The target is proteinase inhibitor I78 from Streptomycetaceae.

Target sequence: MAPDSAAPDSPQDDPERDDPERYVGLSSETAEQRAHARGWSTVRVLAPDAIITMEFLSGRLNLAVQDGTVVRCWKG

Starting nanobody sequence: ELQLVESGGGLVQAGGSLTVSCAASGSSVSDLQMGWSRQAPGKERELVAEISPGGRTNYADTVKGRFTISRDNAKNTLYLQMNSLKPEDTAMYYCAALDFSPRTRTGDFYWGQGTQVTVSG

Structure prediction before any mutation:
Amino acid sequence: MAPDSAAPDSPQDDPERDDPERYVGLSSETAEQRAHARGWSTVRVLAPDAIITMEFLSGRLNLAVQDGTVVRCWKG
Amino acid sequence: ELQLVESGGGLVQAGGSLTVSCAASGSSVSDLQMGWSRQAPGKERELVAEISPGGRTNYADTVKGRFTISRDNAKNTLYLQMNSLKPEDTAMYYCAALDFSPRTRTGDFYWGQGTQVTVSG
Repeated sequence: MAPDSAAPDSPQDDPERDDPERYVGLSSETAEQRAHARGWSTVRVLAPDAIITMEFLSGRLNLAVQDGTVVRCWKG
Repeated sequence: ELQLVESGGGLVQAGGSLTVSCAASGSSVSDLQMGWSRQAPGKERELVAEISPGGRTNYADTVKGRFTISRDNAKNTLYLQMNSLKPEDTAMYYCAALDFSPRTRTGDFYWGQGTQVTVSG
């Protein structure tokens, strides 16, 4: 483990500590803003009926959005 | 808690066939998005095959026509039948599941420990 003296150790910059439940019910715009503030590298927006794959990417947050509102959220 | 245990790996000749299995406990395989990924030494893990709760399958281009994913709900087991094996199929094969909570509307990935497949060519 290398200490990162250049980056703050805060919940806003640590996606491993972020809680996907807190995204459900947000507007798509608010959810994307929160995700960037929490340090997610990639935010993928999906239709609610999109085919979900078993692809897993570290640093990606997935948002299923219906009518502008997040209806599902998961990491990977 | 969902647990996944792979088995059935081994050494096989090029052109041969092998079935790997993934026994699940803690949840029903019929309710899960599941798949097989593989990782060769020095390479990134790649998705090989997947199956949805409704039975829709998808395959990586490199294995289409040679590999078949299936499940047996009575045995709560996921399978990967691998035919026409090539040396480049040599890898550790991992079973994976994505389990969505309808209550929280969130999902979690689960992985097994892997089973080694080695294709001699």

All structures and binding effects here are computed, and would need experiments to confirm them.

Would Gln33His + Thr104Ser in the binder make the complex more or less stable? Gln33 hydrogen-bonds to the backbone of target Ile52 and rests against Met54, while the binder's Thr104 touches target Glu21. Much less stable, by prediction, so both edits are dropped. The model finds no convincing binding arrangement. A histidine ring may not reproduce glutamine's hydrogen bond, but either edit could be responsible.

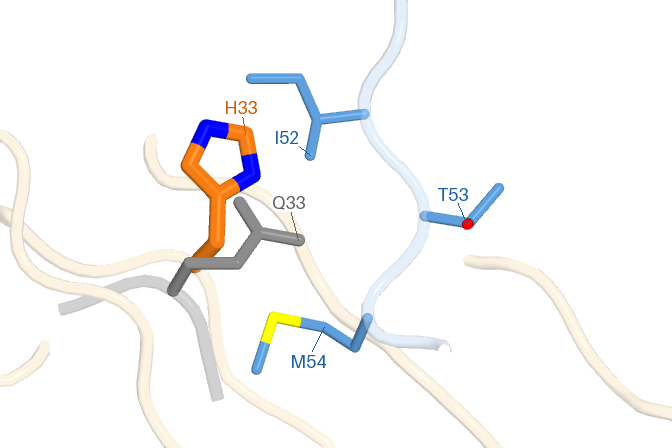
Gln33His beside target Ile52, Thr53 and Met54, with the old side chain in gray, the new one in orange and target residues in blue. Here and below, any dashes link polar atoms that lie close in one sampled model; the description keeps to bonds found in a majority of the models.

What does Thr104Lys + Asp108Glu do to affinity? Both sit in the binder's CDR3 loop, where Thr104 touches target Glu21 and Asp108 has no lasting target contact. Predicted affinity rises, making this the best design so far. The backbones of Lys104 and Ser101 now hydrogen-bond to target Arg72, and Thr106 bonds to target Glu21, while Glu108 finds no steady partner. Leu98 loses its packing with target Trp74, as does Arg105 with target Arg72. The loop may settle into a better hydrogen-bonding shape, though this trial cannot divide the credit.

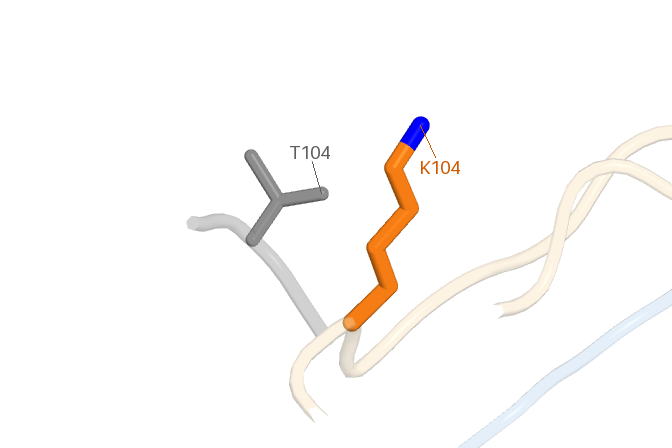
Thr104Lys, with no target residue near enough to draw.

Keep, cut or indifferent: what is the call on adding Ala97Val? Ala97, at the base of CDR3, only grazes target Met54. Keep, because predicted binding improves, and Val97 joins Lys104 and Glu108 in the best design so far. Valine also just grazes Met54, so the contacts do not explain the gain. Its branched side chain may steady the loop.

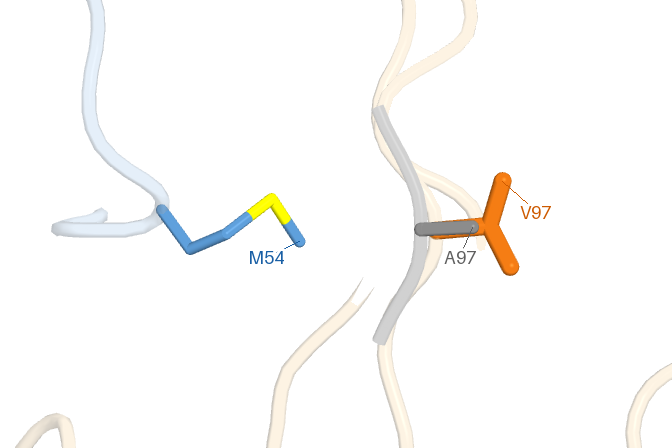
Ala97Val near target Met54.

Does Met34Tyr + Thr106Asp rate as positive, negative or null for affinity? Met34 in CDR1 brushes target Met54, while Thr106 lies against target Pro20 and Glu21 and hydrogen-bonds to the latter. Strongly negative, the prediction says, and neither edit stays. No reliable complex emerges. Aspartate could repel Glu21, but the tyrosine may also be at fault.

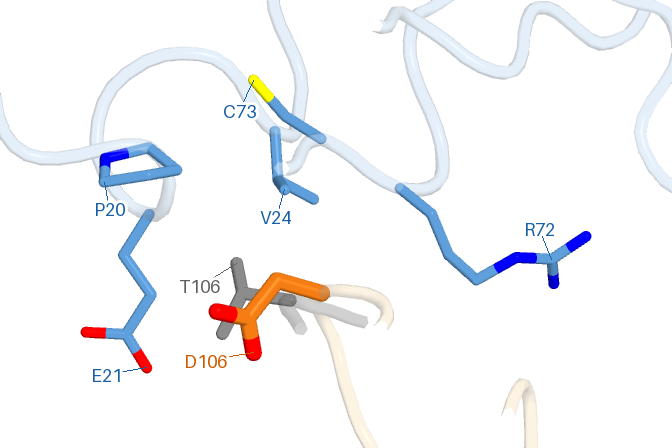
Thr106Asp among target Pro20, Glu21, Val24, Arg72 and Cys73.

Is Met34Val predicted to strengthen or weaken binding? The binder's methionine makes only glancing contact with target Met54. It is predicted to weaken it greatly, so Met34 stays. The variant cannot be placed on the target with confidence. So faint a contact hardly explains this, and methionine may instead support the nanobody's own core.

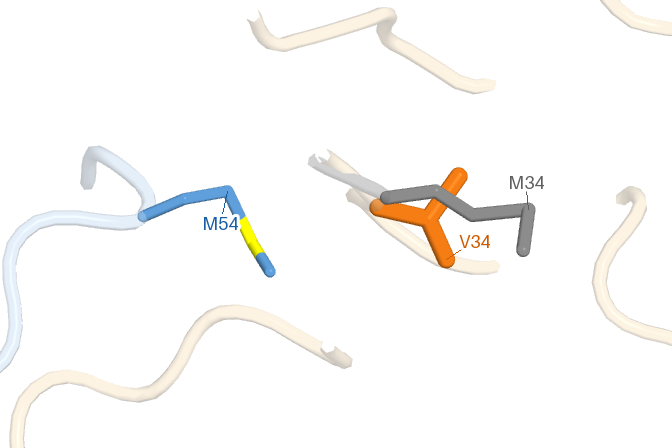
Met34Val near target Met54.

Does Lys104Glu improve binding, or is it a liability? Lys104 bonds to target Arg72 through its backbone. The edit is a large predicted liability and is discarded. No dependable binding mode appears. Glutamate has the same backbone atoms, which suggests a side-chain effect, perhaps an unwelcome negative charge in the neighborhood of target Glu21.

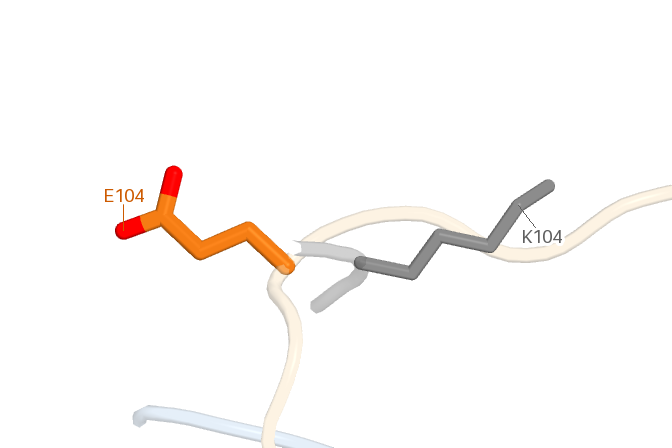
Lys104Glu, with no target residue within drawing range.

With Gly107Lys in the binder, would the complex be more or less stable? Gly107 shares a backbone-to-backbone hydrogen bond with Cys73, on a strand of the target. Far less stable in the model, so glycine remains. The variant has no trustworthy placement, possibly because such close backbone pairing leaves little room for a side chain.

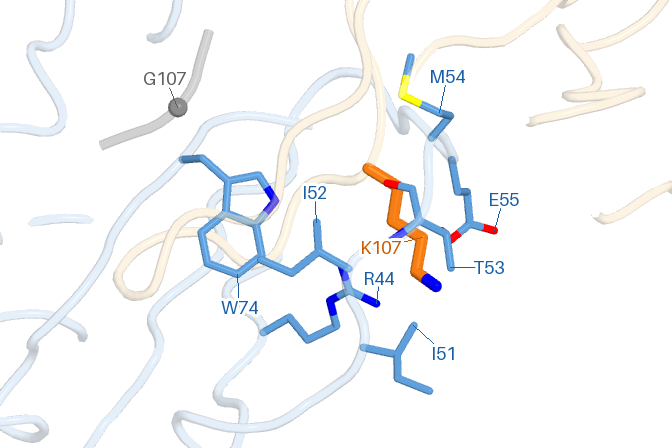
Gly107Lys with target residues including Ile52, Met54 and Trp74.

What does Gly107Tyr do to affinity? It replaces the same glycine that pairs with target Cys73. It lowers predicted affinity sharply and is set aside. Tyrosine lies against target Arg72 and Trp74, but the binder's Phe100 loses its packing with target Ile52 and Trp74 and its backbone bond to Arg72. The new ring seems to crowd out an existing one, and both substitutions suggest that position 107 needs to stay small.

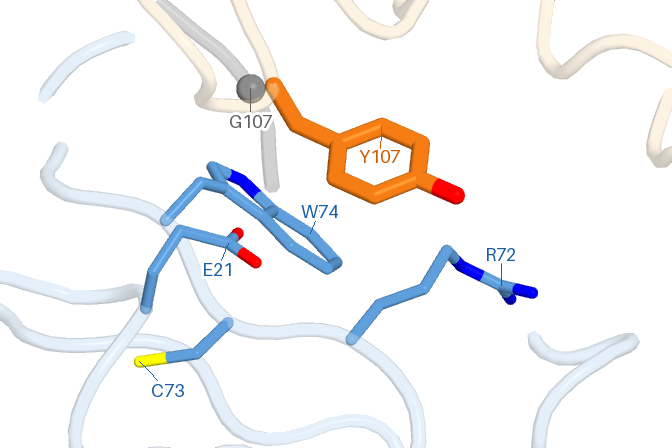
Gly107Tyr beside target Glu21, Arg72, Cys73 and Trp74.

Is Pro102Leu one to keep, cut or shrug at? Pro102 in CDR3 only skims target Arg72. Cut, since predicted binding is much worse. Leucine makes no lasting contact, and the backbones of Phe100, Ser101 and Lys104 all lose their hydrogen bonds to target Arg72. Proline's rigid ring probably holds the loop in the shape those bonds require.

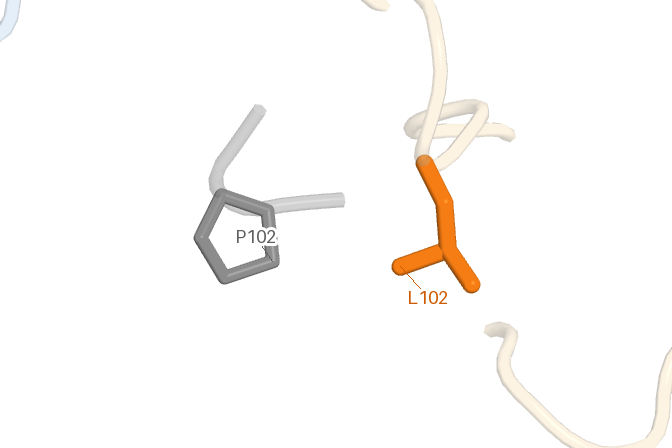
Pro102Leu, with no target residue close enough to show.

Is Arg105Phe positive, negative or null for affinity? Arg105 rests on target Val24 and pairs its backbone with that of target Cys73. Strongly negative, as computed, so arginine stays. No credible complex is found. Although phenylalanine might seem a good partner for valine, the site may favor a flexible, positively charged chain over a rigid ring.

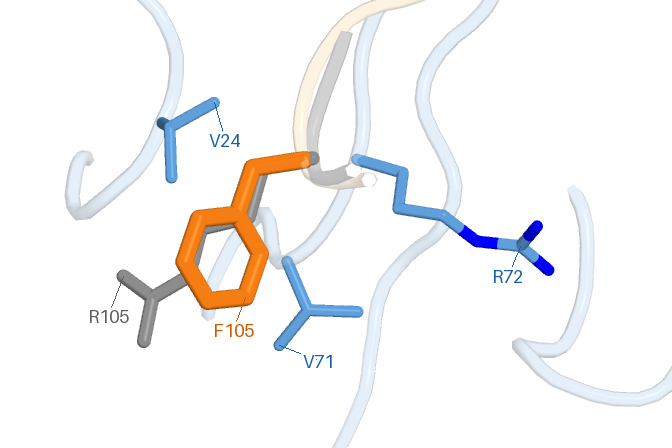
Arg105Phe near target Val24, Val71 and Arg72.

Should Glu108Asp strengthen or weaken binding? This restores the binder's starting residue at a position with no steady target contact. It is predicted to weaken it, so Glu108 is retained. Aspartate also lacks a steady partner, and Phe100 loses its backbone bond to target Arg72. This reversal isolates a contribution from Glu108, whose extra carbon may help indirectly through loop shape.

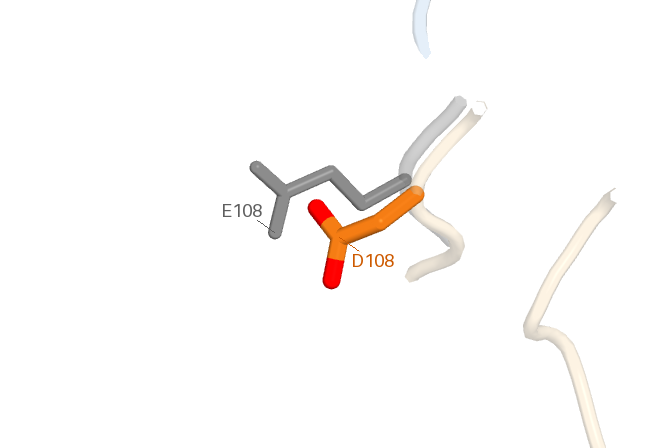
Glu108Asp, with no target residue near enough to appear.

Is Phe109Tyr an improvement or a liability? Phe109 in CDR3 nestles against target Met54 and Phe56. It is a serious liability for predicted binding and is not kept. Tyrosine preserves both contacts and adds hydrogen bonds to the backbone of target Met54 and Glu55, so the contacts do not account for the loss. Burying its hydroxyl may cost more than those bonds repay.

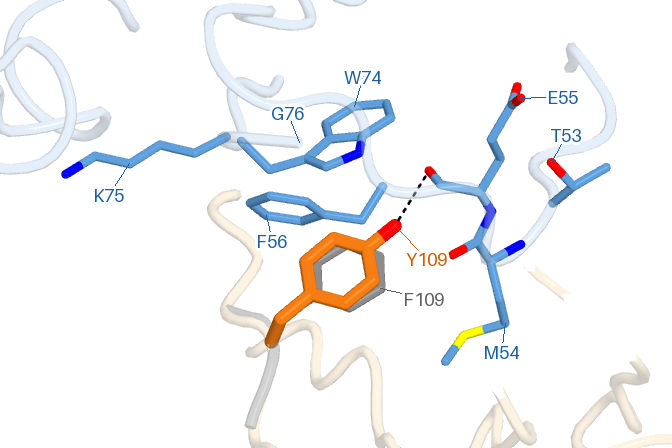
Phe109Tyr with target residues including Met54, Glu55 and Phe56.

Would Gly35Met leave the complex more or less stable? Gly35 in CDR1 has only marginal contact with target Met54. Much less stable, according to the prediction, and the edit is dropped. The model settles on no clear arrangement. A long side chain here may take up space needed by target Met54 or the binder residues around it.

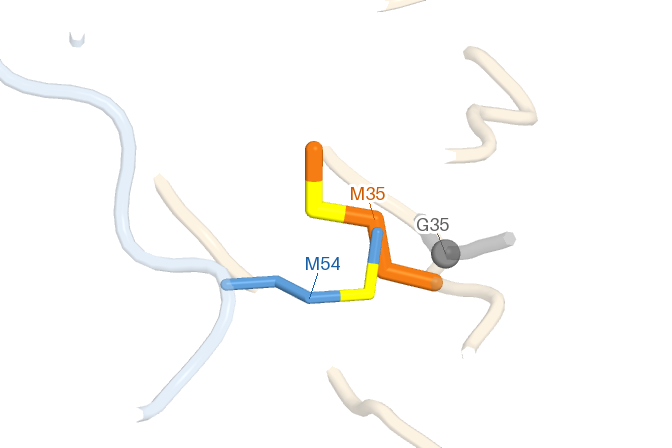
Gly35Met near target Met54.

How does Met34Trp + Arg105Trp affect affinity? Met34 brushes target Met54, and Arg105 contacts target Val24 and the backbone of Cys73. Predicted affinity falls steeply, so neither edit is carried forward. The tryptophans keep those contacts, but Phe100 and Ser101 lose their backbone bonds to target Arg72, and Thr106 loses its bond to target Glu21. Bulk at either position could be distorting CDR3.

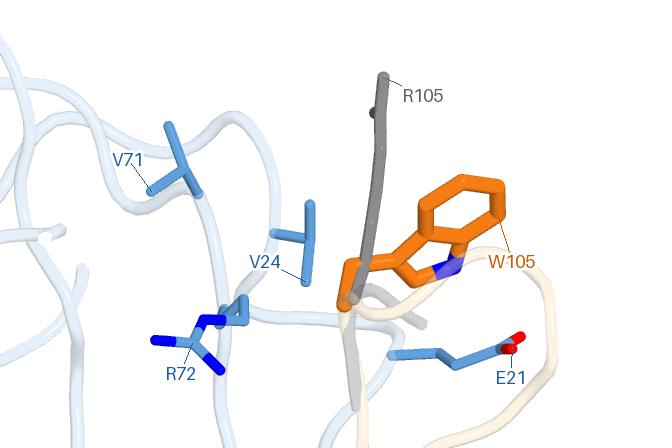
Arg105Trp beside target Glu21, Val24, Val71 and Arg72.

What is the call on Thr106Tyr: keep, cut or indifferent? Thr106 touches target Pro20 and Glu21 and hydrogen-bonds to the glutamate. Cut, as modelled binding is far worse. Tyrosine still touches both but loses the bond. Leu98 regains contact with target Trp74, while Phe100, Ser101 and Lys104 lose their backbone bonds to target Arg72. Threonine probably offers a hydroxyl at a distance the loop can accommodate.

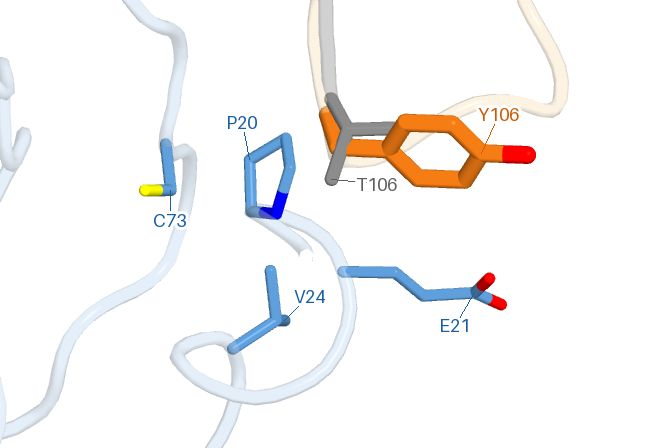
Thr106Tyr among target Pro20, Glu21, Val24 and Cys73.

How does Glu50Ile + Phe100Gln rate for affinity: positive, negative or null? Glu50 in CDR2 lies against target Thr53 and Met54 and bonds to the Met54 backbone. Phe100 contacts target Ile52, Arg72 and Trp74, and its backbone bonds to Arg72. Strongly negative is the prediction, and both edits are rejected. No well-defined complex results. Losing a hydrogen-bonding side chain or an aromatic ring could each be costly, and this trial cannot separate them.

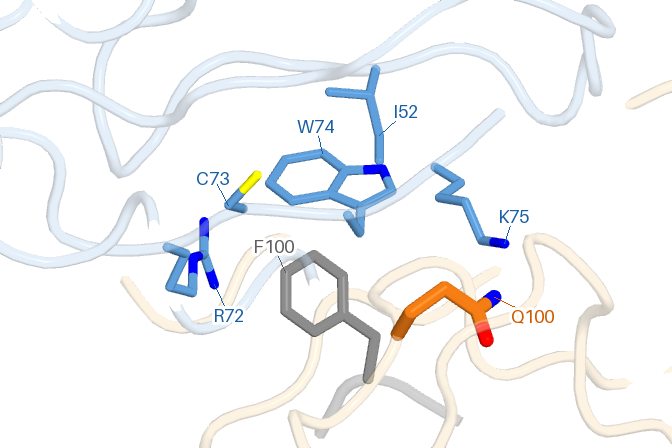
Phe100Gln with target residues including Ile52, Arg72 and Trp74.

The best design overall carries Ala97Val + Thr104Lys + Asp108Glu. It is predicted to bind far better than the starting nanobody, with a confidently modelled interface.

Final sequence: ELQLVESGGGLVQAGGSLTVSCAASGSSVSDLQMGWSRQAPGKERELVAEISPGGRTNYADTVKGRFTISRDNAKNTLYLQMNSLKPEDTAMYYCAVLDFSPRKRTGEFYWGQGTQVTVSG

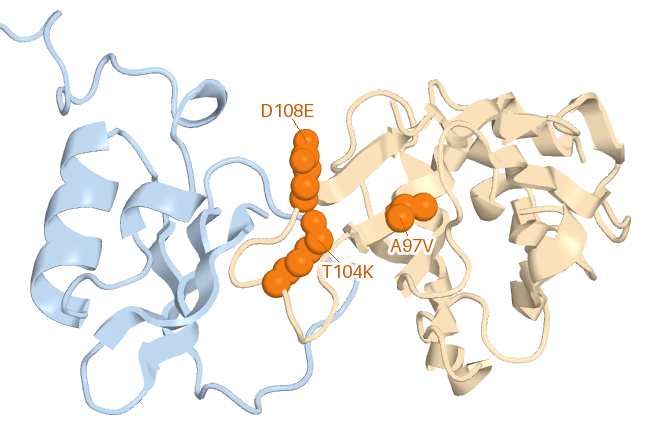
The final complex, with the target in pale blue, the binder in pale orange and the changed side chains as orange spheres.

The predictions favor a binder that surrounds target Met54 and lays CDR3 along the strand bearing Arg72 and Cys73. At the first patch, the binder's Leu47, Leu98 and Phe109 supply hydrophobic packing, while Gln33 and Glu50 offer polar groups to the target backbone. The rings of Phe109 and Trp111 cover target Phe56, and Phe100 spans target Ile52, Arg72 and Trp74.

Along the strand, shape appears central: the backbones of binder residues 100, 101 and 104 bond to target Arg72, and those of 105 and 107 to target Cys73. The favored loop has rigid proline at 102, lysine at 104, flexible arginine at 105, a small hydroxyl-bearing threonine at 106 and glycine at 107. Val97 and Glu108 help despite little direct contact.

The predictions argue against replacing the binder's Met34, putting large side chains on Gly35 or Gly107, placing aromatic rings at 105 or 106, adding a hydroxyl at 109, or introducing negative charge at 104 and possibly 106. In these models, a new contact is a poor trade when it costs the loop its backbone hydrogen bonds.